The target was octanoyltransferase from Prochlorococcus marinus.

Target sequence: MVNRTAIIKQPDNISCFNDVYKLQKEYQEALILDNSNPDFIWIGEHQLCYTLGRGSNYDNLLFSLNDEKYDVFKIDRGGEVTCHMPGQLVTYLILDLKNFNKDLNWYLRKIEKIIIKILGNFNIDCHLKKGFTGVWIENKKIASIGIGCRRWITINGFSINFNCELENFNKIVPCGIENCLMANMIDYNKNLNIKEVKKIVKKIIQEEFNFDFVSK

Starting minibinder sequence: MRVSMRRDPEDPSKYYILLLADFDTDSPAAAEARDRANDLVDEFGREYGIVRQEIFSGKDEDGEPIIVAQVSVIVTGNPELAERVRELLEEIAQ

Modelled complex:
């Protein structure tokens, strides 16, 4: 069994989306150039922002791009518009899949398993929904998944709604799905705190990928 | 599977060539598309293109929800490569 080194960052403060997106790209490029570089894990939160993928339809934003109170970032990904906000716990994974399984389908299934294990640790019984990415409770989406790779080095990851201001999702047509209802962990286990969730996210990722974590 | 090609509305030198497939039925084709597209981009020089594979929620041609497996090729400043990528991905989509 080979343990792989991963750098982990878990800021306590809300992070600027663009700074972390730039950081993801730097670790991805380093791994593309030299696969002896470590994998990278980031766990944290962003200020309210909306992200648009390549060739996204601006009509999926239900507000003006000129409205200065909304931060909108165009990023180099597929898929439709989404949002990040305080209370949404975001996990980015920059991994060289060649060291695990060179298969993006396997990776999606692995991420799904990880999210279900995280939520199960807090007695939140959730499921997958055919035809849709993400993890669901009842008819509501509690976790979102956005993954991709270049030269088998992954980027982005998943988010779990902990105690989000869910009205922020009403400013977009989320994932191109009309009437997609969103859920928070706190509504299903009301005595949690986000620091406990962060610890479990780290633990389960470490176990599932056999990482030796280093802080940088 | 389907192929589309379009230009960035803010940068006309930039082409996006996409192969979209149903995640549950076309994984091997998506992997083949990515590998062959990488080889083609390398042939023309990596400064012209980037090849990616992505998975996200979308809809099929009938509007039914599917998980999309997408190969995307971004070509900048090389219309010949962009057209060659489009032809390649259309071949694979057959």
């Amino acid at each position: 069994m080979v343990n792989r080194t991963a750098i982990i960052k878990q800021p306590d403060n809300i992070s600027c989306f663009n700074d972390v997106y730039k950081l993801q790209k730097e670790y991805q490029e380093a791994l593309i150039l030299d696969n002896s570089n470590p994998d990278f894990i980031w766990i944290g939160e962003h200020q309210l922002c909306y992200t648009l993928g390549r060739g996204s339809n601006y009509d999926n934003l239900l507000f003006s791009l000129n409205d200065e109170k909304y931060d909108v970032f165009k990023i180099d990904r597929g898929g439709e518009v989404t949002c990040h906000m305080p209370g949404q716990l975001v996990t980015y994974l920059i991994l060289d899949l060649k060291n695990f399984n060179k298969d993006l389908n396997w990776y999606l299934r692995k991420i799904e398993k990880i999210i279900i294990k995280i939520l199960g640790n807090f007695n939140i019984d959730c499921h997958l929904k055919k035809g849709f990415t993400g993890v669901w409770i009842e008819n509501k989406k509690i976790a979102s998944i956005g993954i991709g790779c270049r030269r088998w080095i992954t980027i982005n990851g998943f988010s779990i709604n902990f105690n989000c201001e869910l009205e922020n999702f009403n400013k977009i047509v989320p994932c191109g799905i009309e009437n997609c209802l969103m859920a928070n962990m706190i509504d299903y286990n009301k005595n949690l705190n986000i620091k406990e969730v962060k610890k479990i996210v780290k633990k389960i990722i470490q176990e599932e990928f056999n990482f030796d974590f280093v802080s940088k | 599977m389907r192929v589309s090609m379009r230009r960035d509305p803010e940068d006309p030198s930039k082409y996006y060539i996409l192969l979209l497939a149903d995640f549950d039925t076309d994984s091997p084709a998506a992997a083949e598309a990515r590998d062959r597209a990488n080889d083609l981009v390398d042939e023309f020089g990596r400064e012209y293109g980037i090849v990616r594979q992505e998975i996200f929620s979308g809809k099929d041609e009938d509007g039914e929800p599917i998980i999309v497996a997408q190969v995307s090729v971004i070509v900048t400043g090389n219309p010949e490569l962009a057209e060659r990528v489009r032809e390649l991905l259309e071949e694979i989509a057959q």

Every structure and binding effect here was predicted by computation, and none was measured at the bench.

## Round 1

We began with Y16E+I66E+S72A, which the calculation strongly disfavored. Binder Tyr16, on strand 2, had rested against target Arg54. On strand 4, Ser72 had grazed that arginine, and Ile66 had shared a backbone hydrogen bond with target Gly131. The variant could not be placed reliably, so the culprit was unclear.

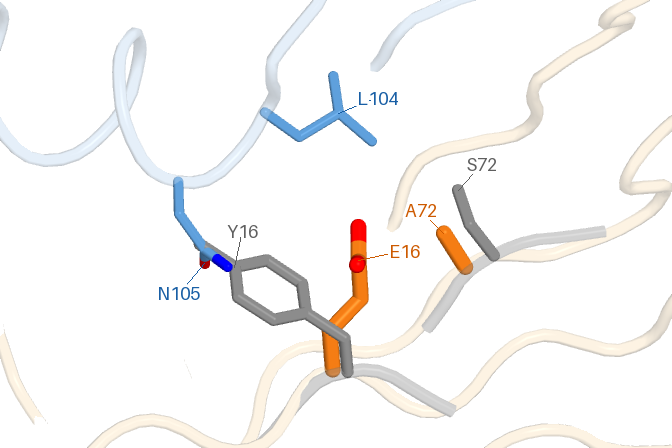
Y16E and S72A near target Leu104 and Asn105, with the old binder overlaid on the new pose, old side chains gray, new ones orange and target residues blue. Dashes in these pictures mark polar contacts in a single prediction; the discussion ignores those that don't recur across predictions.

## Round 2

With R6Q+R52N+I55L, predicted affinity decreased. Binder Arg52, on strand 3, had formed a salt bridge with target Asp76 and lain against target Arg150. The shorter, neutral asparagine hardly reached either, a plausible cost. Binder Leu55 kept the backbone bond to target Ile147 but lost the packing there, while Gln6 gave up only a faint contact.

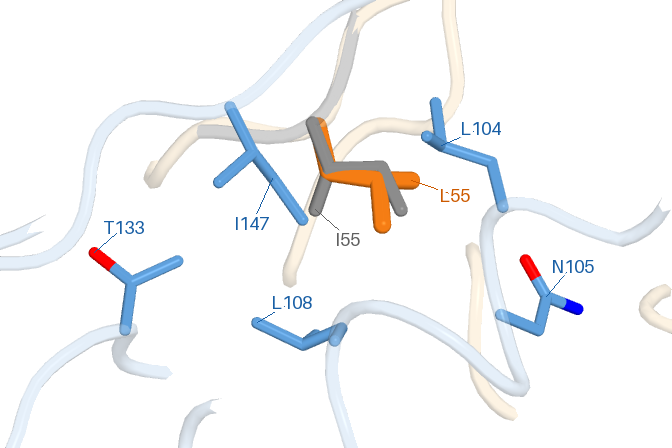
I55L among target Leu104, Leu108 and Ile147.

## Round 3

A31I+R34F+R52H+E54D gave a poorer predicted binder. Positions 31 and 34, on the binder's helix 1, made no lasting contact before or after. On strand 3, His52 lost the salt bridge to target Asp76, while Asp54 kept its bridge to target Arg54 but left target Arg77 and Gly148. Those strand losses may have outweighed new polar contacts elsewhere.

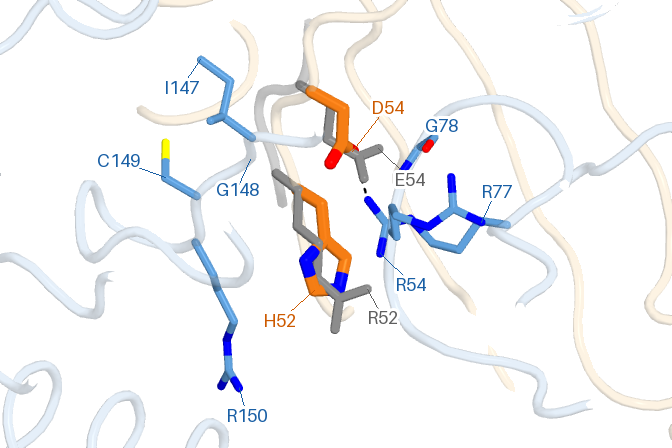
E54D and R52H beside target Arg54, Arg77, Gly78 and Arg150.

## Round 4

Y16D+F23S+P65Y+I67N was predicted to impair binding severely, and no dependable pose emerged. Consider what was removed: binder Tyr16 had touched target Arg54, loop residue Phe23 had covered target Asn105, Leu108 and Arg109, and Ile67 had lain along the target's Gly131–Thr133 loop, beside binder Pro65. Giving up so much packing at once was perhaps too costly.

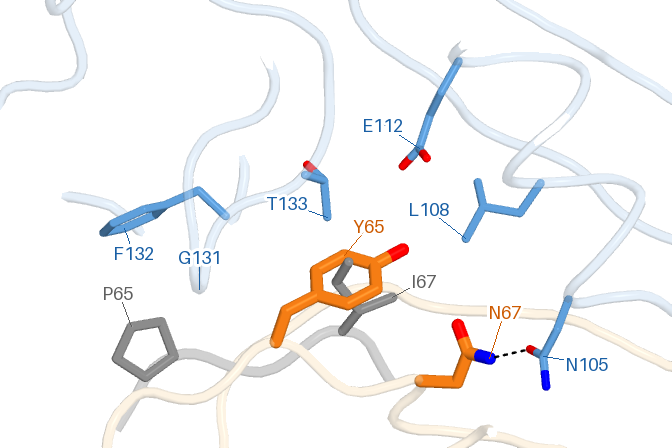
I67N and P65Y near target Gly131, Phe132 and Thr133.

## Round 5

Predicted affinity decreased sharply with R52L+S57L+P65F, and the binder took a different pose. Its Leu52 now made the backbone bond to target Ile147 that Ile55 had held. Binder Leu57, lacking serine's hydroxyl, left target Thr133, and Phe65 left target Phe132, both settling near target Ile177. The added hydrophobic side chains may have encouraged this shift.

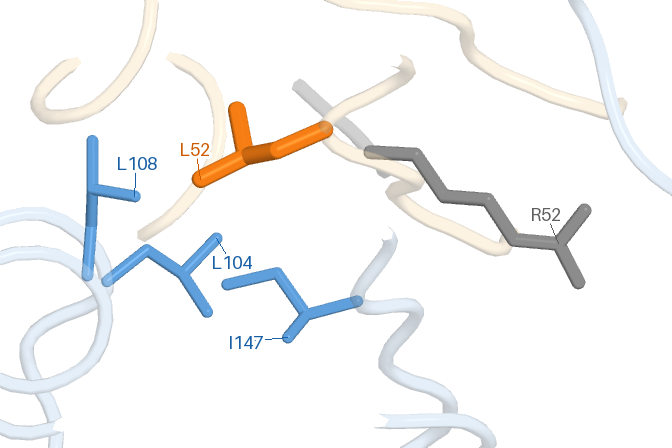
R52L near target Leu104, Leu108 and Ile147, with the old binder overlaid on the new pose.

## Round 6

Q53L+E54D was probably a poorer predicted binder. Binder Leu53 simply repeated glutamine's contacts, packing against target Leu104 and pairing its backbone with target Cys149. The shorter Asp54 still bridged to target Arg54, but nearby Arg52 lost its bridge to target Asp76, apparently with little in return.

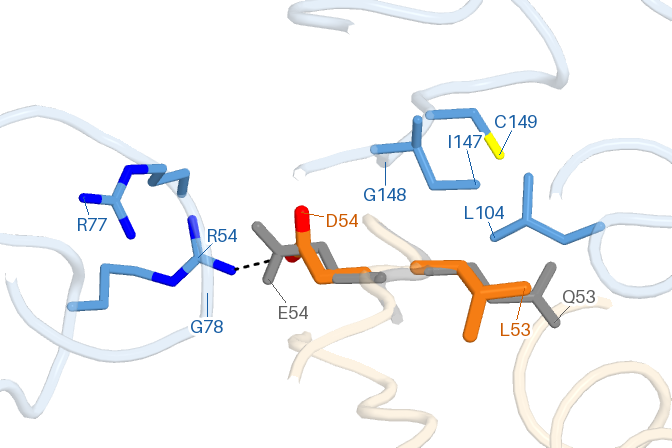
E54D and Q53L with target Arg54, Gly78, Leu104 and Cys149.

## Round 7

The calculation strongly disfavored E54D+Q70E, so the starting design remained the current lead. Binder Glu54 had paired with target Arg54, which Gln70 on strand 4 only brushed. Without a trustworthy pose for the variant, contacts could not explain the drop.

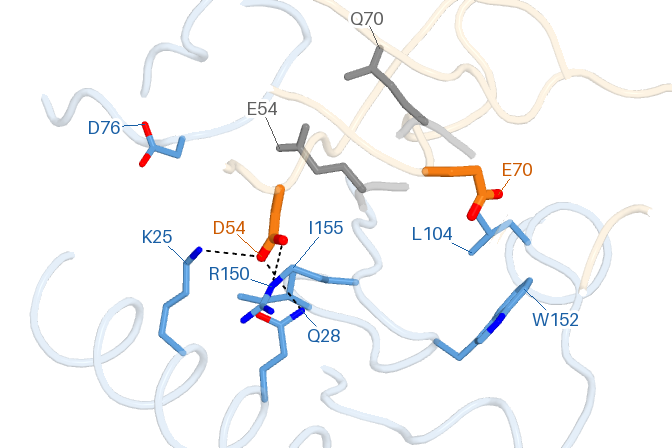
E54D and Q70E with target Asp76, Arg150 and Trp152, the old binder overlaid on the new pose.

## Round 8

Next came L18K+S27M+R34F+R52H, which was expected to be a much stronger binder and became the current lead. Notice the binder's helix 1. Met27 traded serine's hydrogen bond to target Asn105 for packing against Leu104 and Asn105. Where arginine had made no lasting contact, Phe34 spread across target Cys149, Arg150, Arg151 and Trp152. Unchanged binder residues joined in, with Ala31 and Asp35 reaching Trp152 and Asn38 reaching Arg151.

Binder His52 hydrogen-bonded to target Asp76 without arginine's positive charge beside target Arg54 and Arg150, while Lys18 stayed off the interface. The engaged helix likely mattered, but R34F and R52H had also appeared in round 3, so their value seemed to depend on their companions.

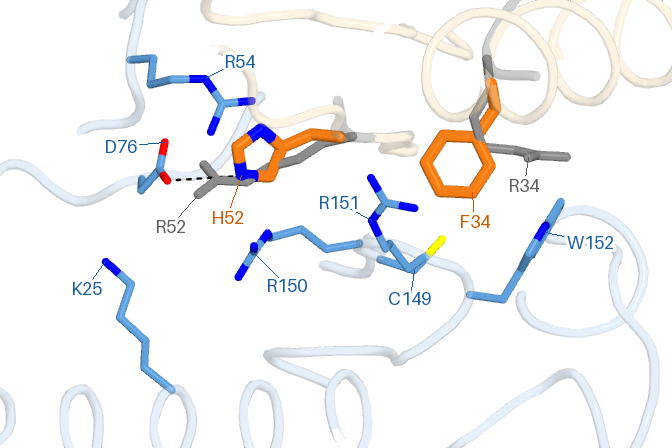
R52H and R34F with target Arg54, Asp76, Arg150 and Trp152.

## Round 9

Q53L+E54D returned on this new background, and predicted affinity increased slightly, making it the current lead. Binder Leu53 now packed against target Cys149 and Trp152 as well as Leu104, while Asp54 retained the bridge to target Arg54. Why the difference from round 6? Perhaps leucine could now extend a hydrophobic cluster with binder Met27 and Phe34, though it was never tested alone.

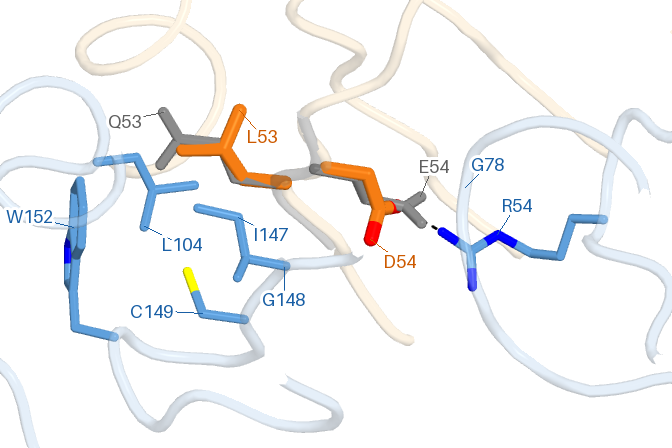
E54D and Q53L with target Arg54, Leu104, Cys149 and Trp152.

## Round 10

D24L+H52Y+S57D+S72A left predicted affinity about the same and was not kept. Binder Leu24 gave up a salt bridge to target Arg109, and Ala72 lost a marginal contact. Possibly in compensation, Tyr52 added packing against target Asp76, and Asp57 reached target Phe132 while preserving the hydrogen bonds to Thr133.

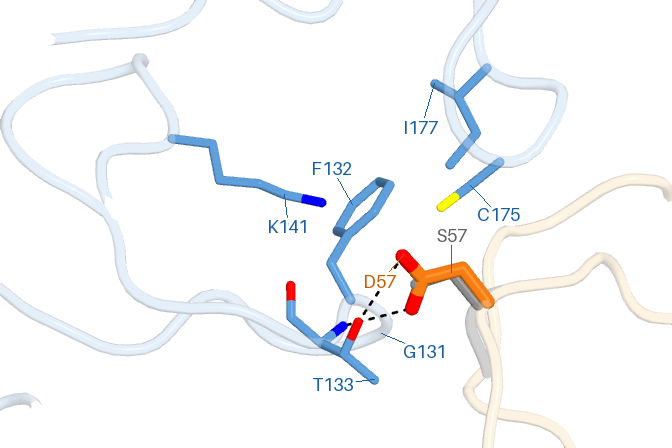
S57D beside target Phe132, Thr133 and Cys175.

## Round 11

The calculation was essentially indifferent to F23V+R46W+H52E, and the current lead stayed. The binder's smaller Val23 touched only target Asn105, while Trp46 removed a positive charge beside target Arg151 and reached target Ile32. Binder Glu52 illustrated a trade-off, pairing with target Arg54 but sitting close to the target's negative Asp76.

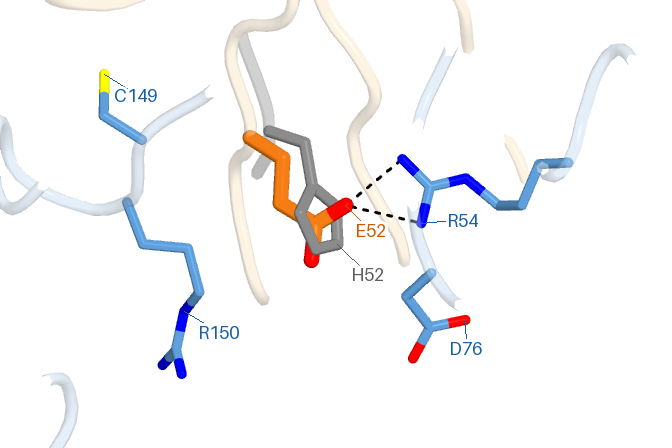
H52E among target Arg54, Asp76 and Arg150.

## Round 12

A31I+I55L+S72A made a comparable predicted binder and was set aside. The larger Ile31 added target Asp103 to its contact with Trp152, Leu55 added target Leu108, and Ala72 stayed peripheral. Against those gains, binder Asp35 lost its salt bridge to target Lys102.

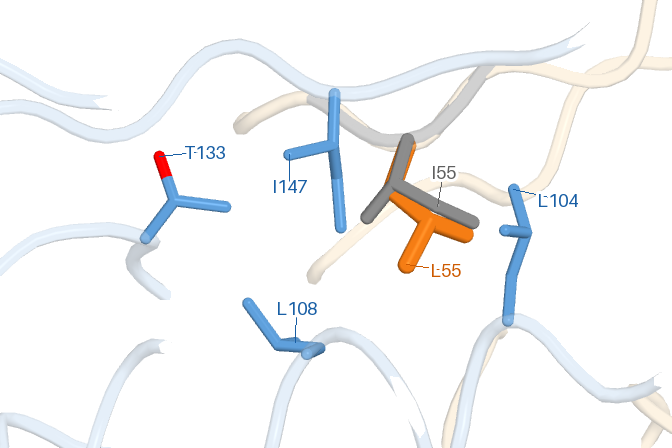
I55L with target Leu104, Leu108 and Ile147.

## Round 13

Predicted binding hardly moved with Y16E+I55L, so neither replacement was kept. Binder Leu55 again reached target Leu108 and held its backbone bond to target Ile147. Unlike in round 1, binder Tyr16 was already off the interface, which may be why glutamate was tolerated.

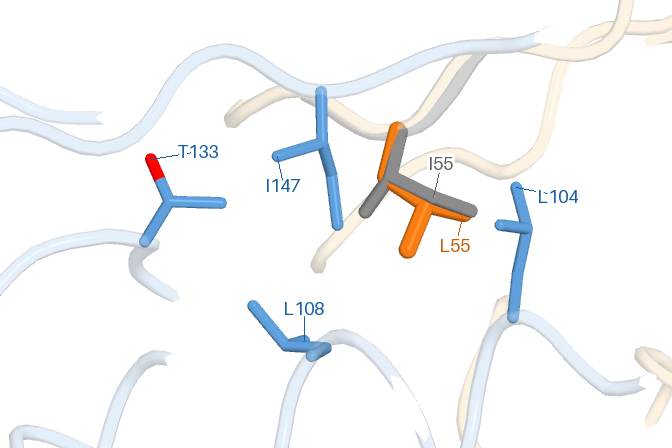
I55L near target Leu108, Thr133 and Ile147.

## Round 14

A31I+I55L was neither favored nor disfavored by the calculation, leaving the current lead in place. Both side chains repeated their round 12 contacts. Since that variant differed only by S72A, the hydroxyl of binder Ser72 seemed to matter little, although here it hydrogen-bonded to target Arg54.

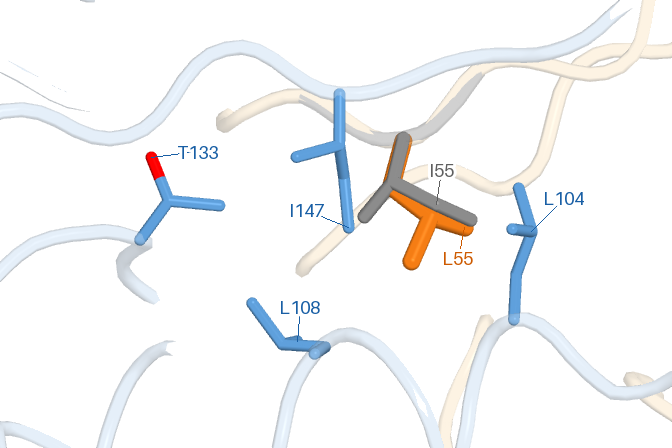
I55L alongside target Leu104, Leu108 and Ile147.

## Round 15

F23N+R46Q+L53F+F56L was expected to be a far weaker binder. Polar Asn23 abandoned the target helix carrying Leu104 and Leu108, and Gln46 scarcely reached target Arg151. Binder Phe53 kept its backbone bond but lost packing against target Cys149 and Trp152, suggesting that the ring fitted less well than leucine. Leu56 still covered target Gly78 and Gly79. No single replacement could be blamed.

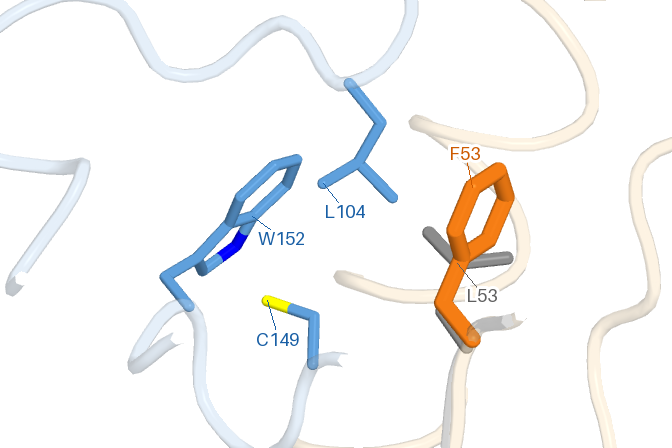
L53F with target Leu104, Cys149 and Trp152.

## Round 16

F23A+A31I+Q70E was predicted to improve binding slightly and became the current lead. Binder Glu70 formed a salt bridge with target Arg54, and Ile31 packed against target Asp103 and Trp152. Ala23 surrendered the ring's packing, but its backbone hydrogen-bonded to target Asn105, and binder Ile55 picked up target Asn105 and Leu108. The new bridge may have helped, although Q70E had been part of a large predicted loss on the starting background in round 7.

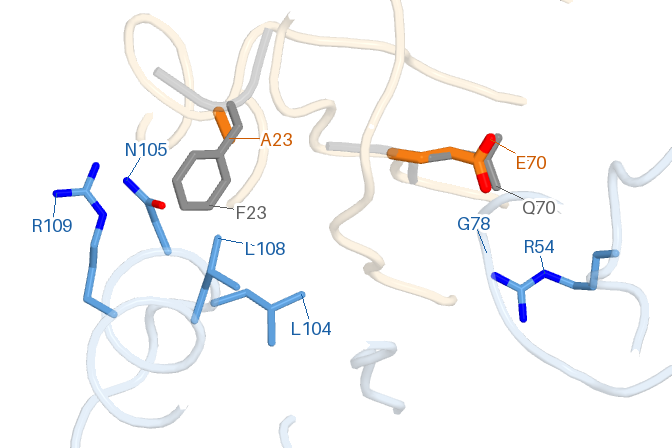
F23A and Q70E with target Arg54, Asn105 and Leu108.

## Round 17

With H52Q+I67Y+I74F, predicted affinity held roughly level, and the current lead stood. On the binder's strand 4, Tyr67 hydrogen-bonded to the backbone of target Lys129 and Gly131, and Phe74 leaned on target Arg54. However, Gln52 retained only target Arg150, and Ile55 lost its backbone bond to target Ile147. Gains and losses apparently cancelled.

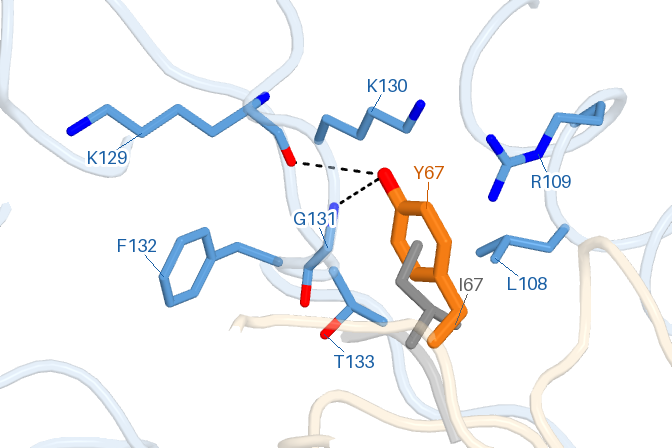
I67Y beside target Leu108, Lys129, Gly131 and Phe132.

## Round 18

D35F+D42Y+R46Q+I66Y was disfavored by the calculation. On the binder's helix 1, Asp35 had hydrogen-bonded to target Trp152, and Asp42 had paired with target Arg151. Neither aromatic replacement held a contact, nor did Gln46, while Tyr66 remained marginal. Losing those polar links, along with binder Glu70's bridge to target Arg54, was the likely cost.

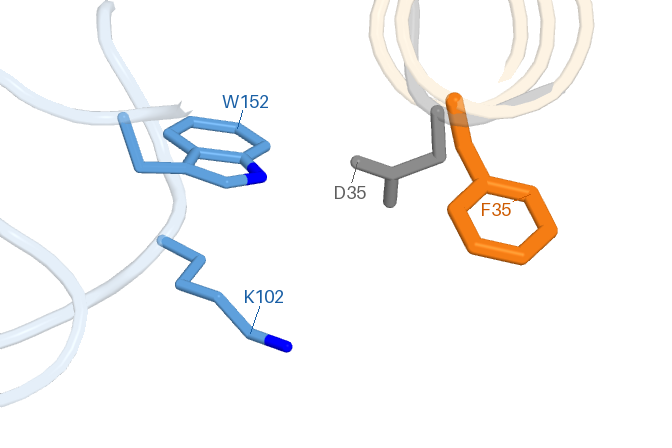
D35F near target Lys102 and Trp152.

## Round 19

D24Q+H52E+I66S+S72E produced no clear change in predicted binding and was not adopted. Binder Glu52 and Glu72 both bridged to target Arg54, and Ser66 made a backbone bond to target Gly131. Yet Glu52 also faced target Asp76, and Gln24 lost the bridge to target Arg109. Arg54 already had acidic partners, so more may have added little.

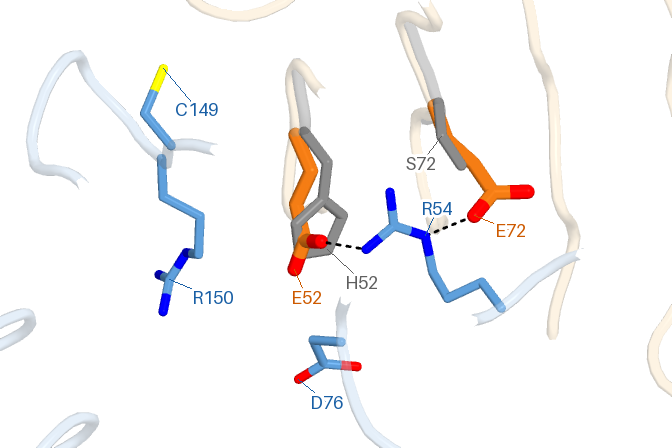
H52E and S72E with target Arg54, Asp76 and Arg150.

## What the predictions favored

The best design came from round 16 and was a far better predicted binder than the start. It carried L18K+F23A+S27M+A31I+R34F+R52H+Q53L+E54D+Q70E.

Final sequence: MRVSMRRDPEDPSKYYIKLLADADTDMPAAIEAFDRANDLVDEFGREYGIVHLDIFSGKDEDGEPIIVAEVSVIVTGNPELAERVRELLEEIAQ

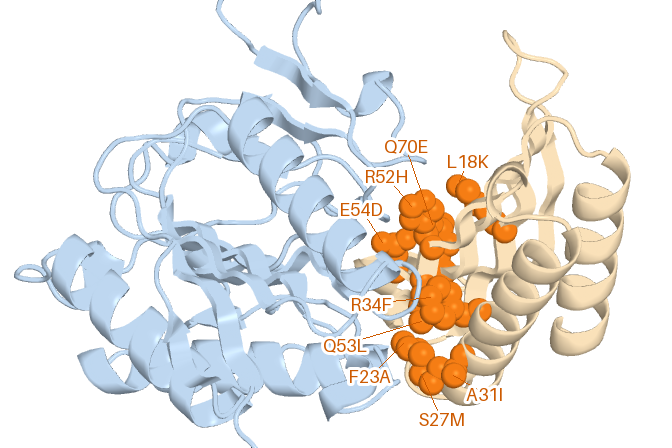
The final complex, with the target pale blue, the binder pale orange and side chains differing from the start as orange spheres.

So what did this target want? The predictions favored a binder whose strand 3 paired its backbone with target Cys149 and Ile147, using leucine at 53 and isoleucine or leucine at 55 to cover target Leu104. Further along, binder Phe56 lay over target Gly78 and Gly79, a small hydrogen-bonding residue at 57 met target Thr133, and Ile67 packed along the same loop.

They also favored an engaged helix 1, with hydrophobic Met27, Ile31 and Phe34 around target Leu104 and Trp152, followed by polar Asp35, Asn38 and Asp42 facing target Trp152 and Arg151. Acids at binder positions 54 and 70 complemented target Arg54 in the final design. With the helix engaged, position 52 accepted histidine, tyrosine, glutamine or glutamate, and position 23 no longer needed a ring.

The calculation disfavored combinations that put aromatics at binder positions 35, 42, 53 or 65, small polar residues at 23 or 67, or leucines at 52 and 57. All were tested alongside other replacements, so these preferences applied to combinations, and the same replacement could fare differently once its neighbors had changed.